Biochemist: The target is an amino acid-binding protein from Clostridia: MAVKQISVFLENKQGRLIAVTECLAKHQINIHALSAADTADFGILRLIVDQPDTALRVLREHDFTVLETEVLVVRVEDRPGGLNDILKILISANINVDYIYAFYNMDQATALNIIKVDNMAAATAALTDAGISLLEDKDFDRV

The starting nanobody is: QVQLQESGGGLVQAGGSLRLSCAASGNSFNDEFMGWYRQAPGKEREFVAAIVLGVITVYADSVKGRFTISRDNAKNTVYLQMNSLKPEDTAVYYCASILPRYWGQGTQVTVSS

Here is the predicted structure of the unmutated complex.
């Protein structure tokens, strides 16, 4: 099952990023991972949060333009080659990786890798067939 | 697997118009980012226009008011309508997706004075 990512449009203006994080904090929404993808002209903030449907609603209410995207989330051991093992599976299945970002959990000595691929169904099958467990939205609703 | 194919370039006199098309195949047509860049000889590739998050149009200052980006989701195609063309618009125009990760091969636009 895919995980929901929230993408937020950021204008080239100071203070827009903190406005997003303040909005989420005010509504008691935890950010589990984020990635900023910037150009000289605008940015896109990608978020994994514990309450994606609420985040989408409250950010829209505060005049942010947001999009929900499906992504893969894999737990990778914090060791040399952990991510490489995942990427080899995807490459062997002829799956393009559009982008990756990660969040490290020091308490569990693991990294969550958020992976956007060109073919979600094929990637899910390839990883599952290789014995890789994929996280789901419910895995982010708990601490 | 991802392919972006530009078309519609050519030679046009200053003040004229052209419409560029970018057909996306596979999963390269996406809502996060579809856009146009251009590169004039001896210059770095520069941003022209994009549709971001499926709805927001962003333009470089140099083309604002003259160029219009649009998309046709049924055809997996992005368009760049270029009006009031100037010699400074002469460049190879590239379609791009995923901020940008994937590029087309480019289409030449030449604006004669």
């Amino acid at each position: 099952m895919a995980v929901k990512q929230i993408s937020v449009f950021l204008e080239n203006k100071q203070g827009r990023l903190i406005a997003v994080t303040e909005c989420l904090a005010k509504h008691q929404i935890n950010i589990h991972a984020l990635s900023a993808a910037d150009t000289a002209d605008f940015g896109i903030l990608r978020l994994i949060v514990d309450q994606p449907d609420t985040a989408l609603r409250v950010l829209r209410e505060h005049d942010f333009t947001v999009l929900e995207t499906e992504v893969l989330v894999v737990r990778v051991e914090d060791r040399p080659g952990g991510l490489n093992d995942i990427l080899k599976i995807l490459i062997s299945a002829n799956i393009n990786v559009d982008y990756i970002y990660a969040f490290y959990n020091m308490d569990q000595a693991t990294a969550l890798n958020i992976i956007k691929v060109d073919n979600m169904a094929a990637a899910t099958a390839a990883l599952t067939d290789a014995g890789i467990s994929l996280l789901e939205d419910k895995d982010f609703d708990r601490v | 697997q991802v392919q972006l194919q530009e078309s519609g370039g050519g030679l046009v006199q200053a003040g004229g118009s052209l419409r560029l098309s970018c057909a996306a195949s596979g999963n390269s047509f996406n809502d996060e980012f579809m856009g146009w860049y251009r590169q004039a000889p001896g210059k770095e590739r520069e941003f022209v226009a994009a549709i971001v998050l499926g709805v927001i149009t962003v333009y470089a200052d140099s083309v604002k008011g003259r160029f219009t980006i649009s998309r046709d989701n049924a055809k997996n195609t992005v368009y760049l309508q270029m009006n009031s063309l100037k010699p400074e618009d002469t460049a190879v125009y590239y379609c791009a997706s995923i901020l940008p990760r994937y590029w087309g091969q480019g289409t030449q636009v030449t604006v004669s004075s």

Structural biologist: All the structures and binding outcomes here are predicted rather than measured.

Biochemist: Numbering sequentially along each chain, what comes of the binder mutations N27->Y in CDR1 and I98->H in CDR3?

Structural biologist: Predicted affinity increases, and both are kept. N27 hydrogen-bonds to the backbone of target D118; the larger tyrosine lies against target N96, D98 and D118 and hydrogen-bonds to D98. Binder I98 rests on target D98 and Y99, whereas histidine only grazes D98. The tyrosine's reach may help, but neither mutation is tested alone.

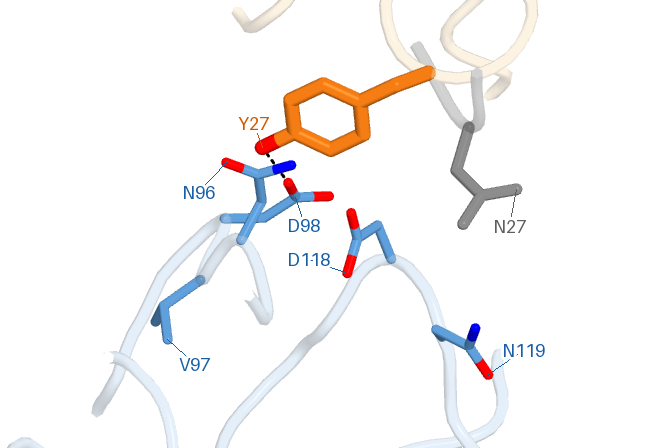
N27->Y near target N96, D98 and D118, with the old side chain gray, the new one orange and the target blue. Each close-up shows one of several predicted models, with close polar atoms joined by dashes; the discussion ignores those that don't recur across predictions.

Biochemist: What about F33->I in CDR1?

Structural biologist: It is predicted to destabilize the complex severely. F33 sits against target F42, and with isoleucine the binder cannot be placed reliably. A branched aliphatic group probably cannot replace that contact between rings.

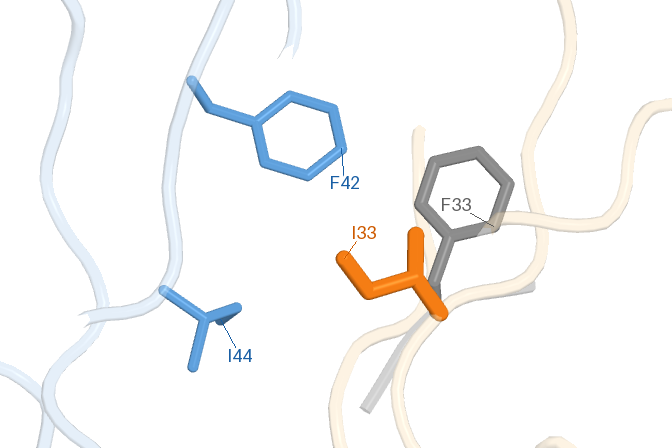
F33->I beside target F42 and I44.

Biochemist: And E32->P in CDR1 with I56->V in CDR2?

Structural biologist: Predicted affinity decreases sharply, and no dependable binding mode emerges. E32 touches target I44 and forms a salt bridge with R46, while binder I56 meets target F9 and T65. Proline removes the charge and constrains the backbone, and valine shortens a hydrophobic side chain. Either could be responsible.

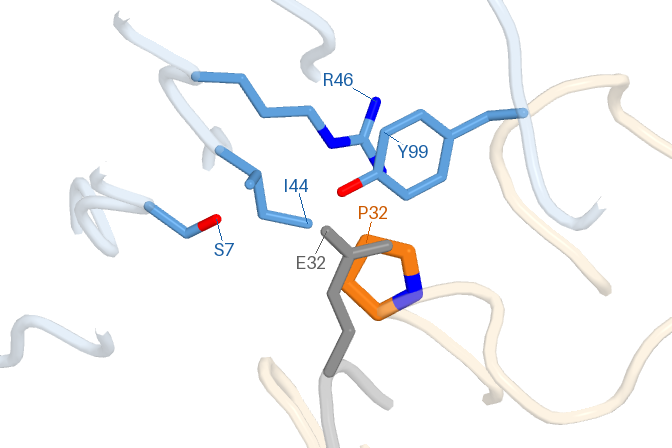
E32->P near target I44 and R46.

Biochemist: How does D31->I in CDR1 fare with R101->E in CDR3?

Structural biologist: The pair is predicted to diminish binding greatly, leaving the binder's position uncertain. D31 only brushes target L67, but binder R101 leans on target D98 and hydrogen-bonds to its backbone. Glutamate cannot donate that bond and might be repelled by the aspartate, though D31->I may also contribute.

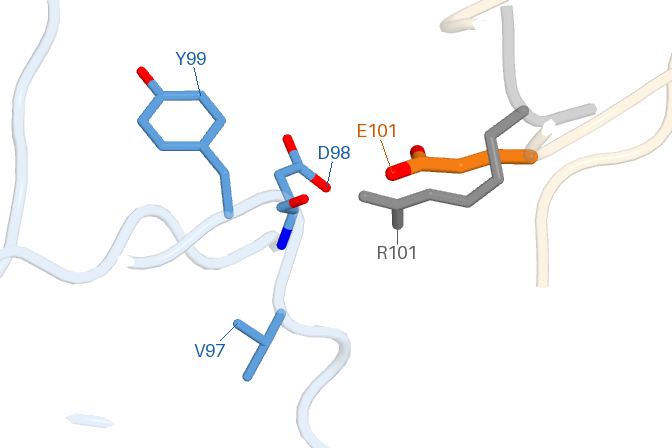
R101->E laid onto the earlier pose, by target V97, D98 and Y99.

Biochemist: What happens with F33->Y plus L53->F in CDR2?

Structural biologist: The modelled interface deteriorates. Tyrosine preserves the contact with target F42. Binder L53 nestles among target S7, V8, F9, I44 and L67, and phenylalanine here loses V8 and F9. The ring may fit these strands poorly, but its effect cannot be separated from the tyrosine's.

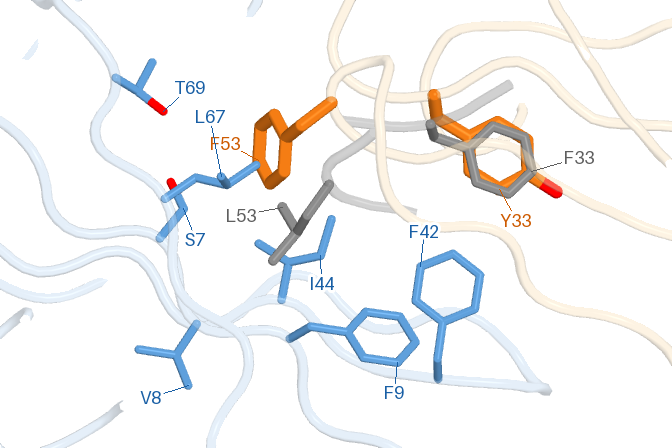
L53->F and F33->Y among target S7, F9, F42, I44 and L67.

Biochemist: And I56->K on its own?

Structural biologist: That is predicted to boost binding, so it joins the best design so far. Isoleucine touches target F9 and T65; lysine retains only F9, and binder Y27 loses its hydrogen bond and packing with target D98. Lysine's hydrocarbon stem can lie on a ring while its charge stays in water, but these contacts don't explain the gain.

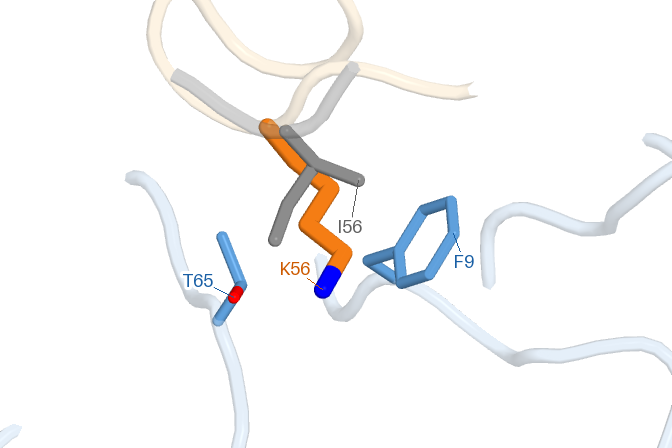
I56->K beside target F9 and T65.

Biochemist: What does Y27->H do together with V52->Q in CDR2?

Structural biologist: Predicted affinity decreases steeply, with no trustworthy arrangement of the complex. Beforehand, Y27 contacts target D118 and N119, and binder V52 fits against target F9, F42 and I44. A polar amide probably suits that hydrophobic patch badly, although the smaller ring at 27 could matter too.

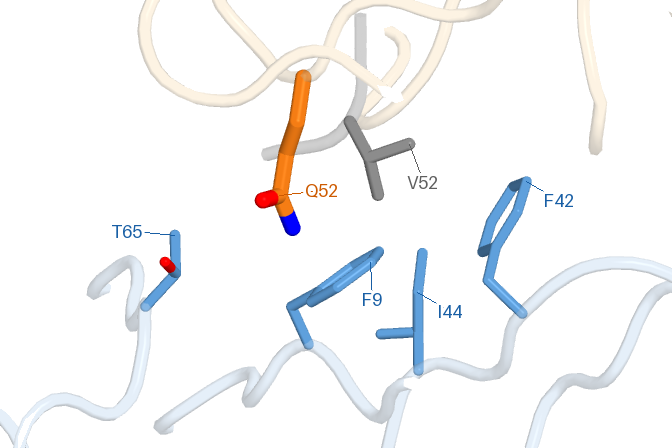
V52->Q overlaid on the earlier pose, with target F9, F42 and I44.

Biochemist: How about N30->F and E32->Y, both in CDR1?

Structural biologist: They are predicted to destabilize the complex strongly. N30 skims target D98, and phenylalanine finds no lasting partner. Tyrosine at 32 lies against target R46 and Y99 but gives up the salt bridge and the I44 contact, a plausible cost. Framework F47 gains contact with target F42, evidently without compensating.

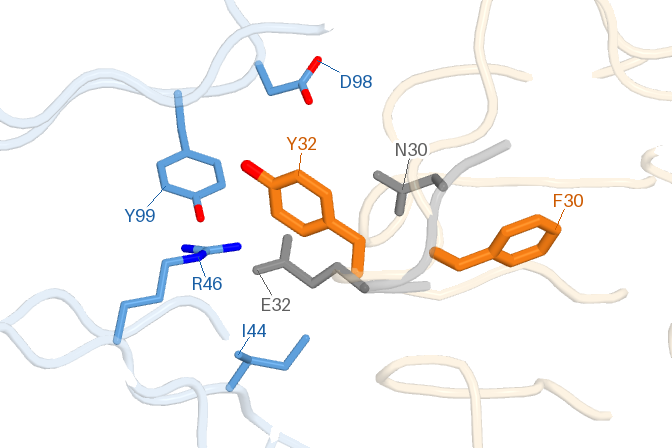
E32->Y and N30->F with target I44, R46, D98 and Y99.

Biochemist: And S28->Y in the same loop?

Structural biologist: The modelled interface improves, and the mutation is carried forward. Serine hardly reaches target D118, and tyrosine makes no consistent target contact. However, neighbouring Y27 regains its packing and hydrogen bond with target D98, so the benefit may be indirect, through the loop's shape.

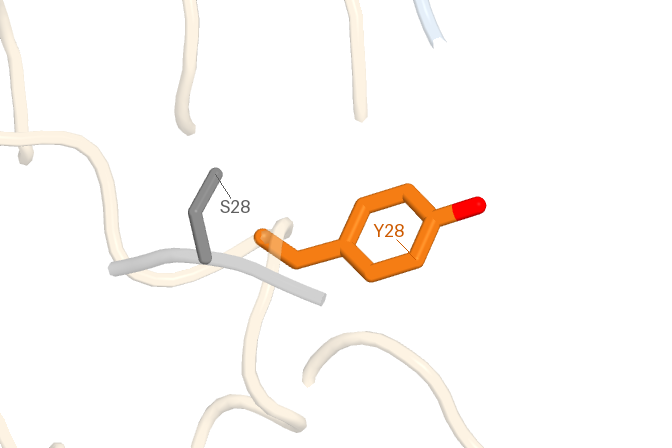
S28->Y with the old binder laid onto the new pose, and no target residue near enough to draw.

Biochemist: What follows from Y27->E with R101->W?

Structural biologist: A large decrease in predicted affinity. Y27 engages target N96, D98 and D118, and binder R101 bonds to the D98 backbone; neither replacement holds on to the target. Glutamate near two aspartates is probably unfavorable, and tryptophan lacks arginine's flexible, charged tip. Their shares of the loss are unknown.

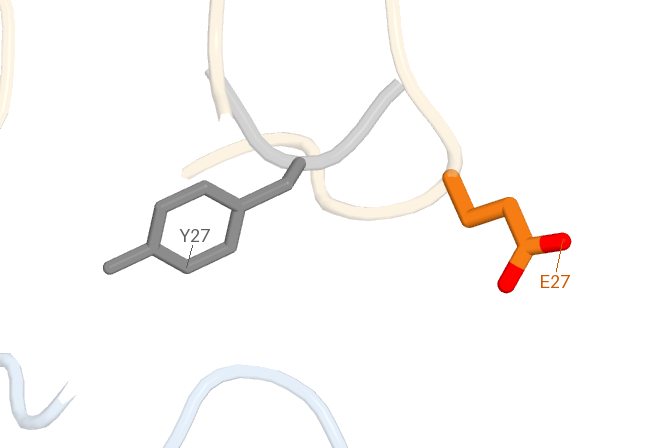
Y27->E with the old binder superposed on the new pose, and no target residue within drawing range.

Biochemist: What about the trial combining F33->H and K56->Q?

Structural biologist: It is predicted to diminish binding drastically, and the binder has no convincing placement. The original residues rest on target F42 and F9, respectively. Histidine is smaller and more polar than phenylalanine, and glutamine has a shorter stem than lysine, so both contacts might suffer.

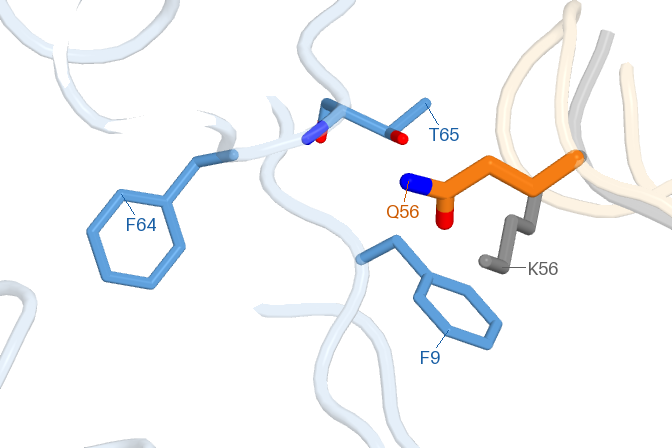
K56->Q laid onto the earlier pose, near target F9, F64 and T65.

Biochemist: And two methionines, E32->M and, in CDR2, V58->M?

Structural biologist: Predicted affinity decreases greatly, and the binding geometry is unresolved. Methionine cannot reproduce E32's salt bridge with target R46. At 58, it may crowd target F9 and F42, which the compact valine touches. This trial doesn't distinguish those explanations.

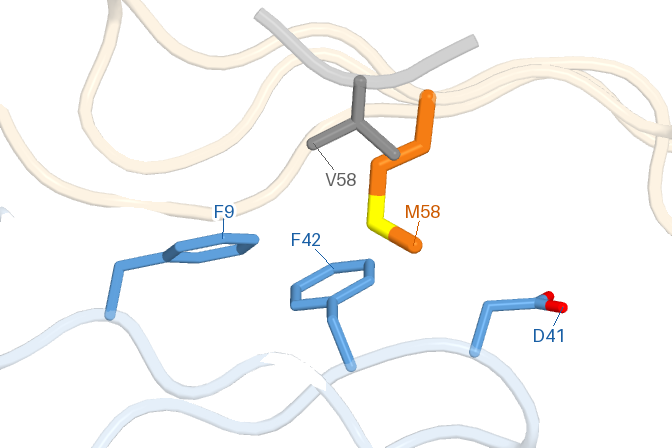
V58->M beside target F9, D41 and F42.

Biochemist: What does L53->Q do alone?

Structural biologist: It is predicted to destabilize the complex badly, and no credible docking remains. Leucine covers target S7, V8, F9, I44 and L67. That mostly nonpolar surface probably offers an amide little in exchange for the water it must shed.

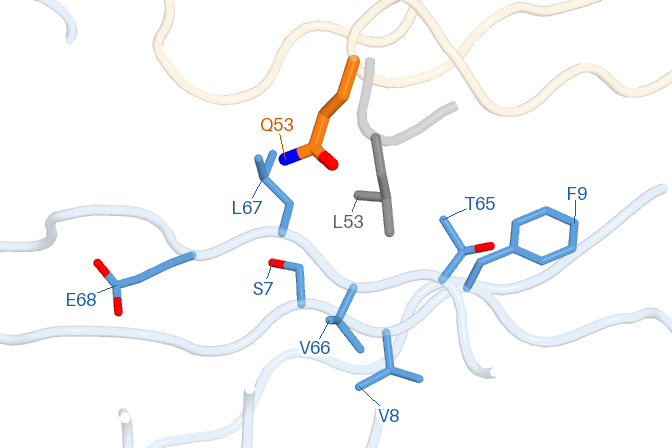
L53->Q overlaid on the earlier pose, among target S7, V8, F9 and L67.

Biochemist: And L53->F, this time by itself?

Structural biologist: The modelled interface deteriorates markedly. Phenylalanine keeps all of leucine's partners and adds target T65 and V66, yet binder Y27 lets go of target N96 and D98. The bulkier ring may shift the binder, so touching more residues need not mean fitting better.

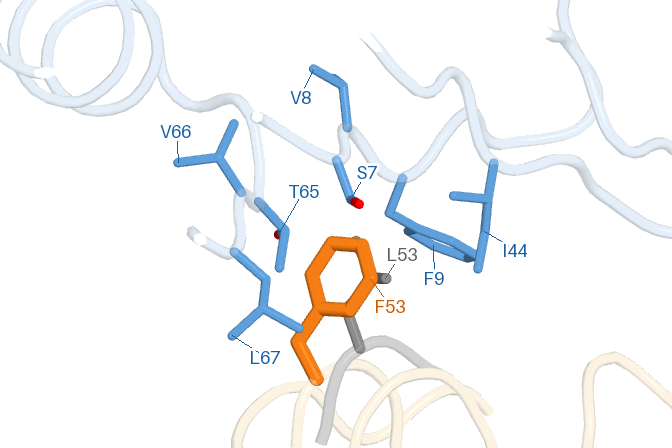
L53->F against target S7, F9, I44, T65, V66 and L67.

Biochemist: What is the effect of E32->D?

Structural biologist: Predicted affinity decreases substantially. Aspartate retains both the contact with target I44 and the salt bridge with R46, so charge alone is not enough. Binder Y27 loses target N96 and D98, while binder Y28 takes over the D98 hydrogen bond. Perhaps the shorter side chain pulls CDR1 out of position.

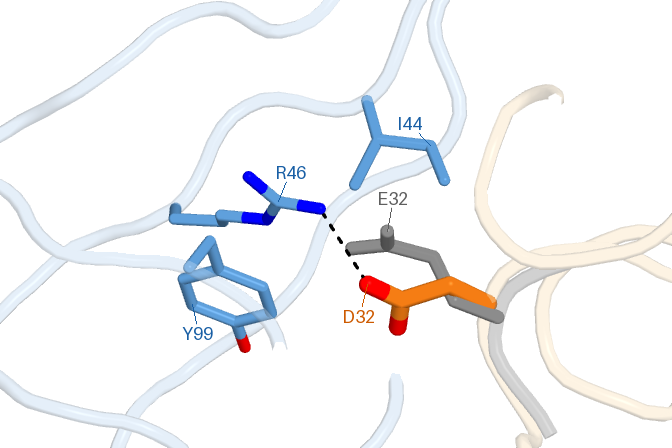
E32->D near target I44, R46 and Y99.

Biochemist: How does V55->H in CDR2 do with R101->N?

Structural biologist: Together they are predicted to diminish binding heavily. Histidine turns valine's glancing contact with target T65 into a fuller one, and binder L53 and K56 also reach T65. Asparagine, much shorter than arginine, loses the hydrogen bond to target D98's backbone. That loss may dominate, but the histidine cannot be cleared.

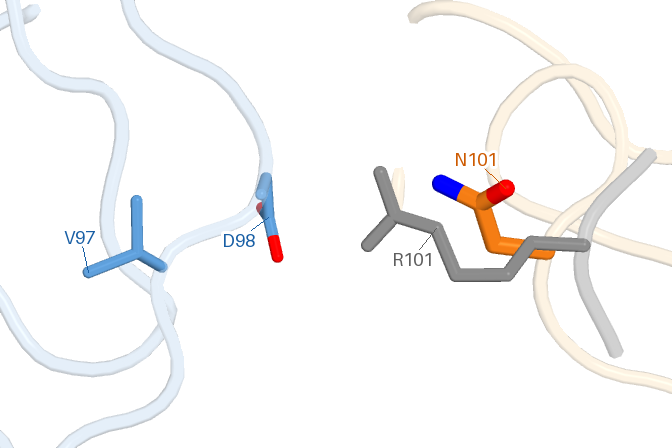
R101->N beside target V97 and D98.

Biochemist: And L99->I in CDR3?

Structural biologist: The modelled interface deteriorates sharply. Leucine spans target F42 and I44, whereas isoleucine reaches only I44. As the two are isomers, shape is the likely cause: isoleucine branches closer to the backbone.

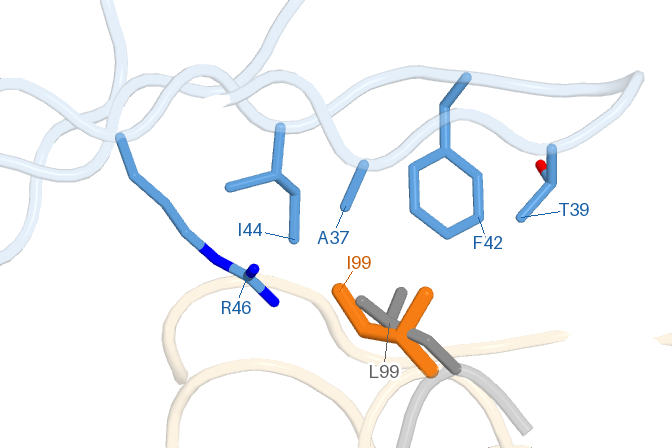
L99->I near target A37, F42 and I44.

Biochemist: Which design is best overall?

Structural biologist: The one carrying N27->Y, S28->Y, I56->K and I98->H, whose predicted affinity is far above the starting design's: QVQLQESGGGLVQAGGSLRLSCAASGYYFNDEFMGWYRQAPGKEREFVAAIVLGVKTVYADSVKGRFTISRDNAKNTVYLQMNSLKPEDTAVYYCASHLPRYWGQGTQVTVSS

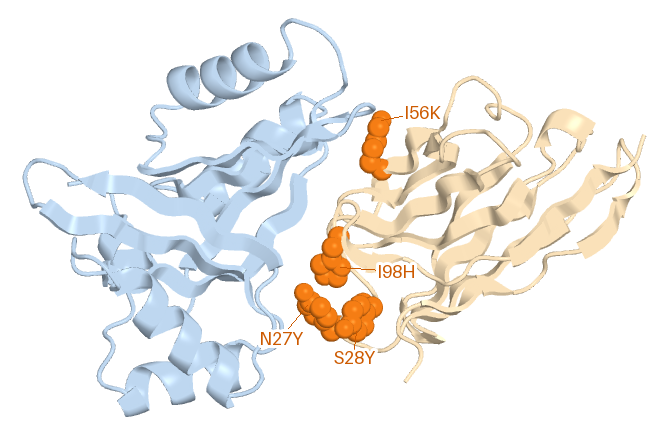
The final complex, with the target pale blue, the binder pale orange and the mutated side chains as orange spheres.

Biochemist: So what does this target want from a binder?

Structural biologist: The predictions favor closely fitted hydrophobic side chains over the target strands bearing F9, F42, I44 and L67. On the binder, that means phenylalanine at 33, leucines at 53 and 99 and, judging from paired mutations, valines at 52 and 58. Lysine is preferred to isoleucine at 56.

For polar contacts, they favor glutamate at 32 opposite target R46, with Y27 and R101 hydrogen-bonding to target D98, though neither of those two is varied alone. Tyrosine at 28 seems to help indirectly.

They argue against polar groups on the hydrophobic patch, acids facing target D98, and extra bulk at binder position 53. Even E32->D and L99->I are strongly disfavored, so preserve length and branching as well as chemistry.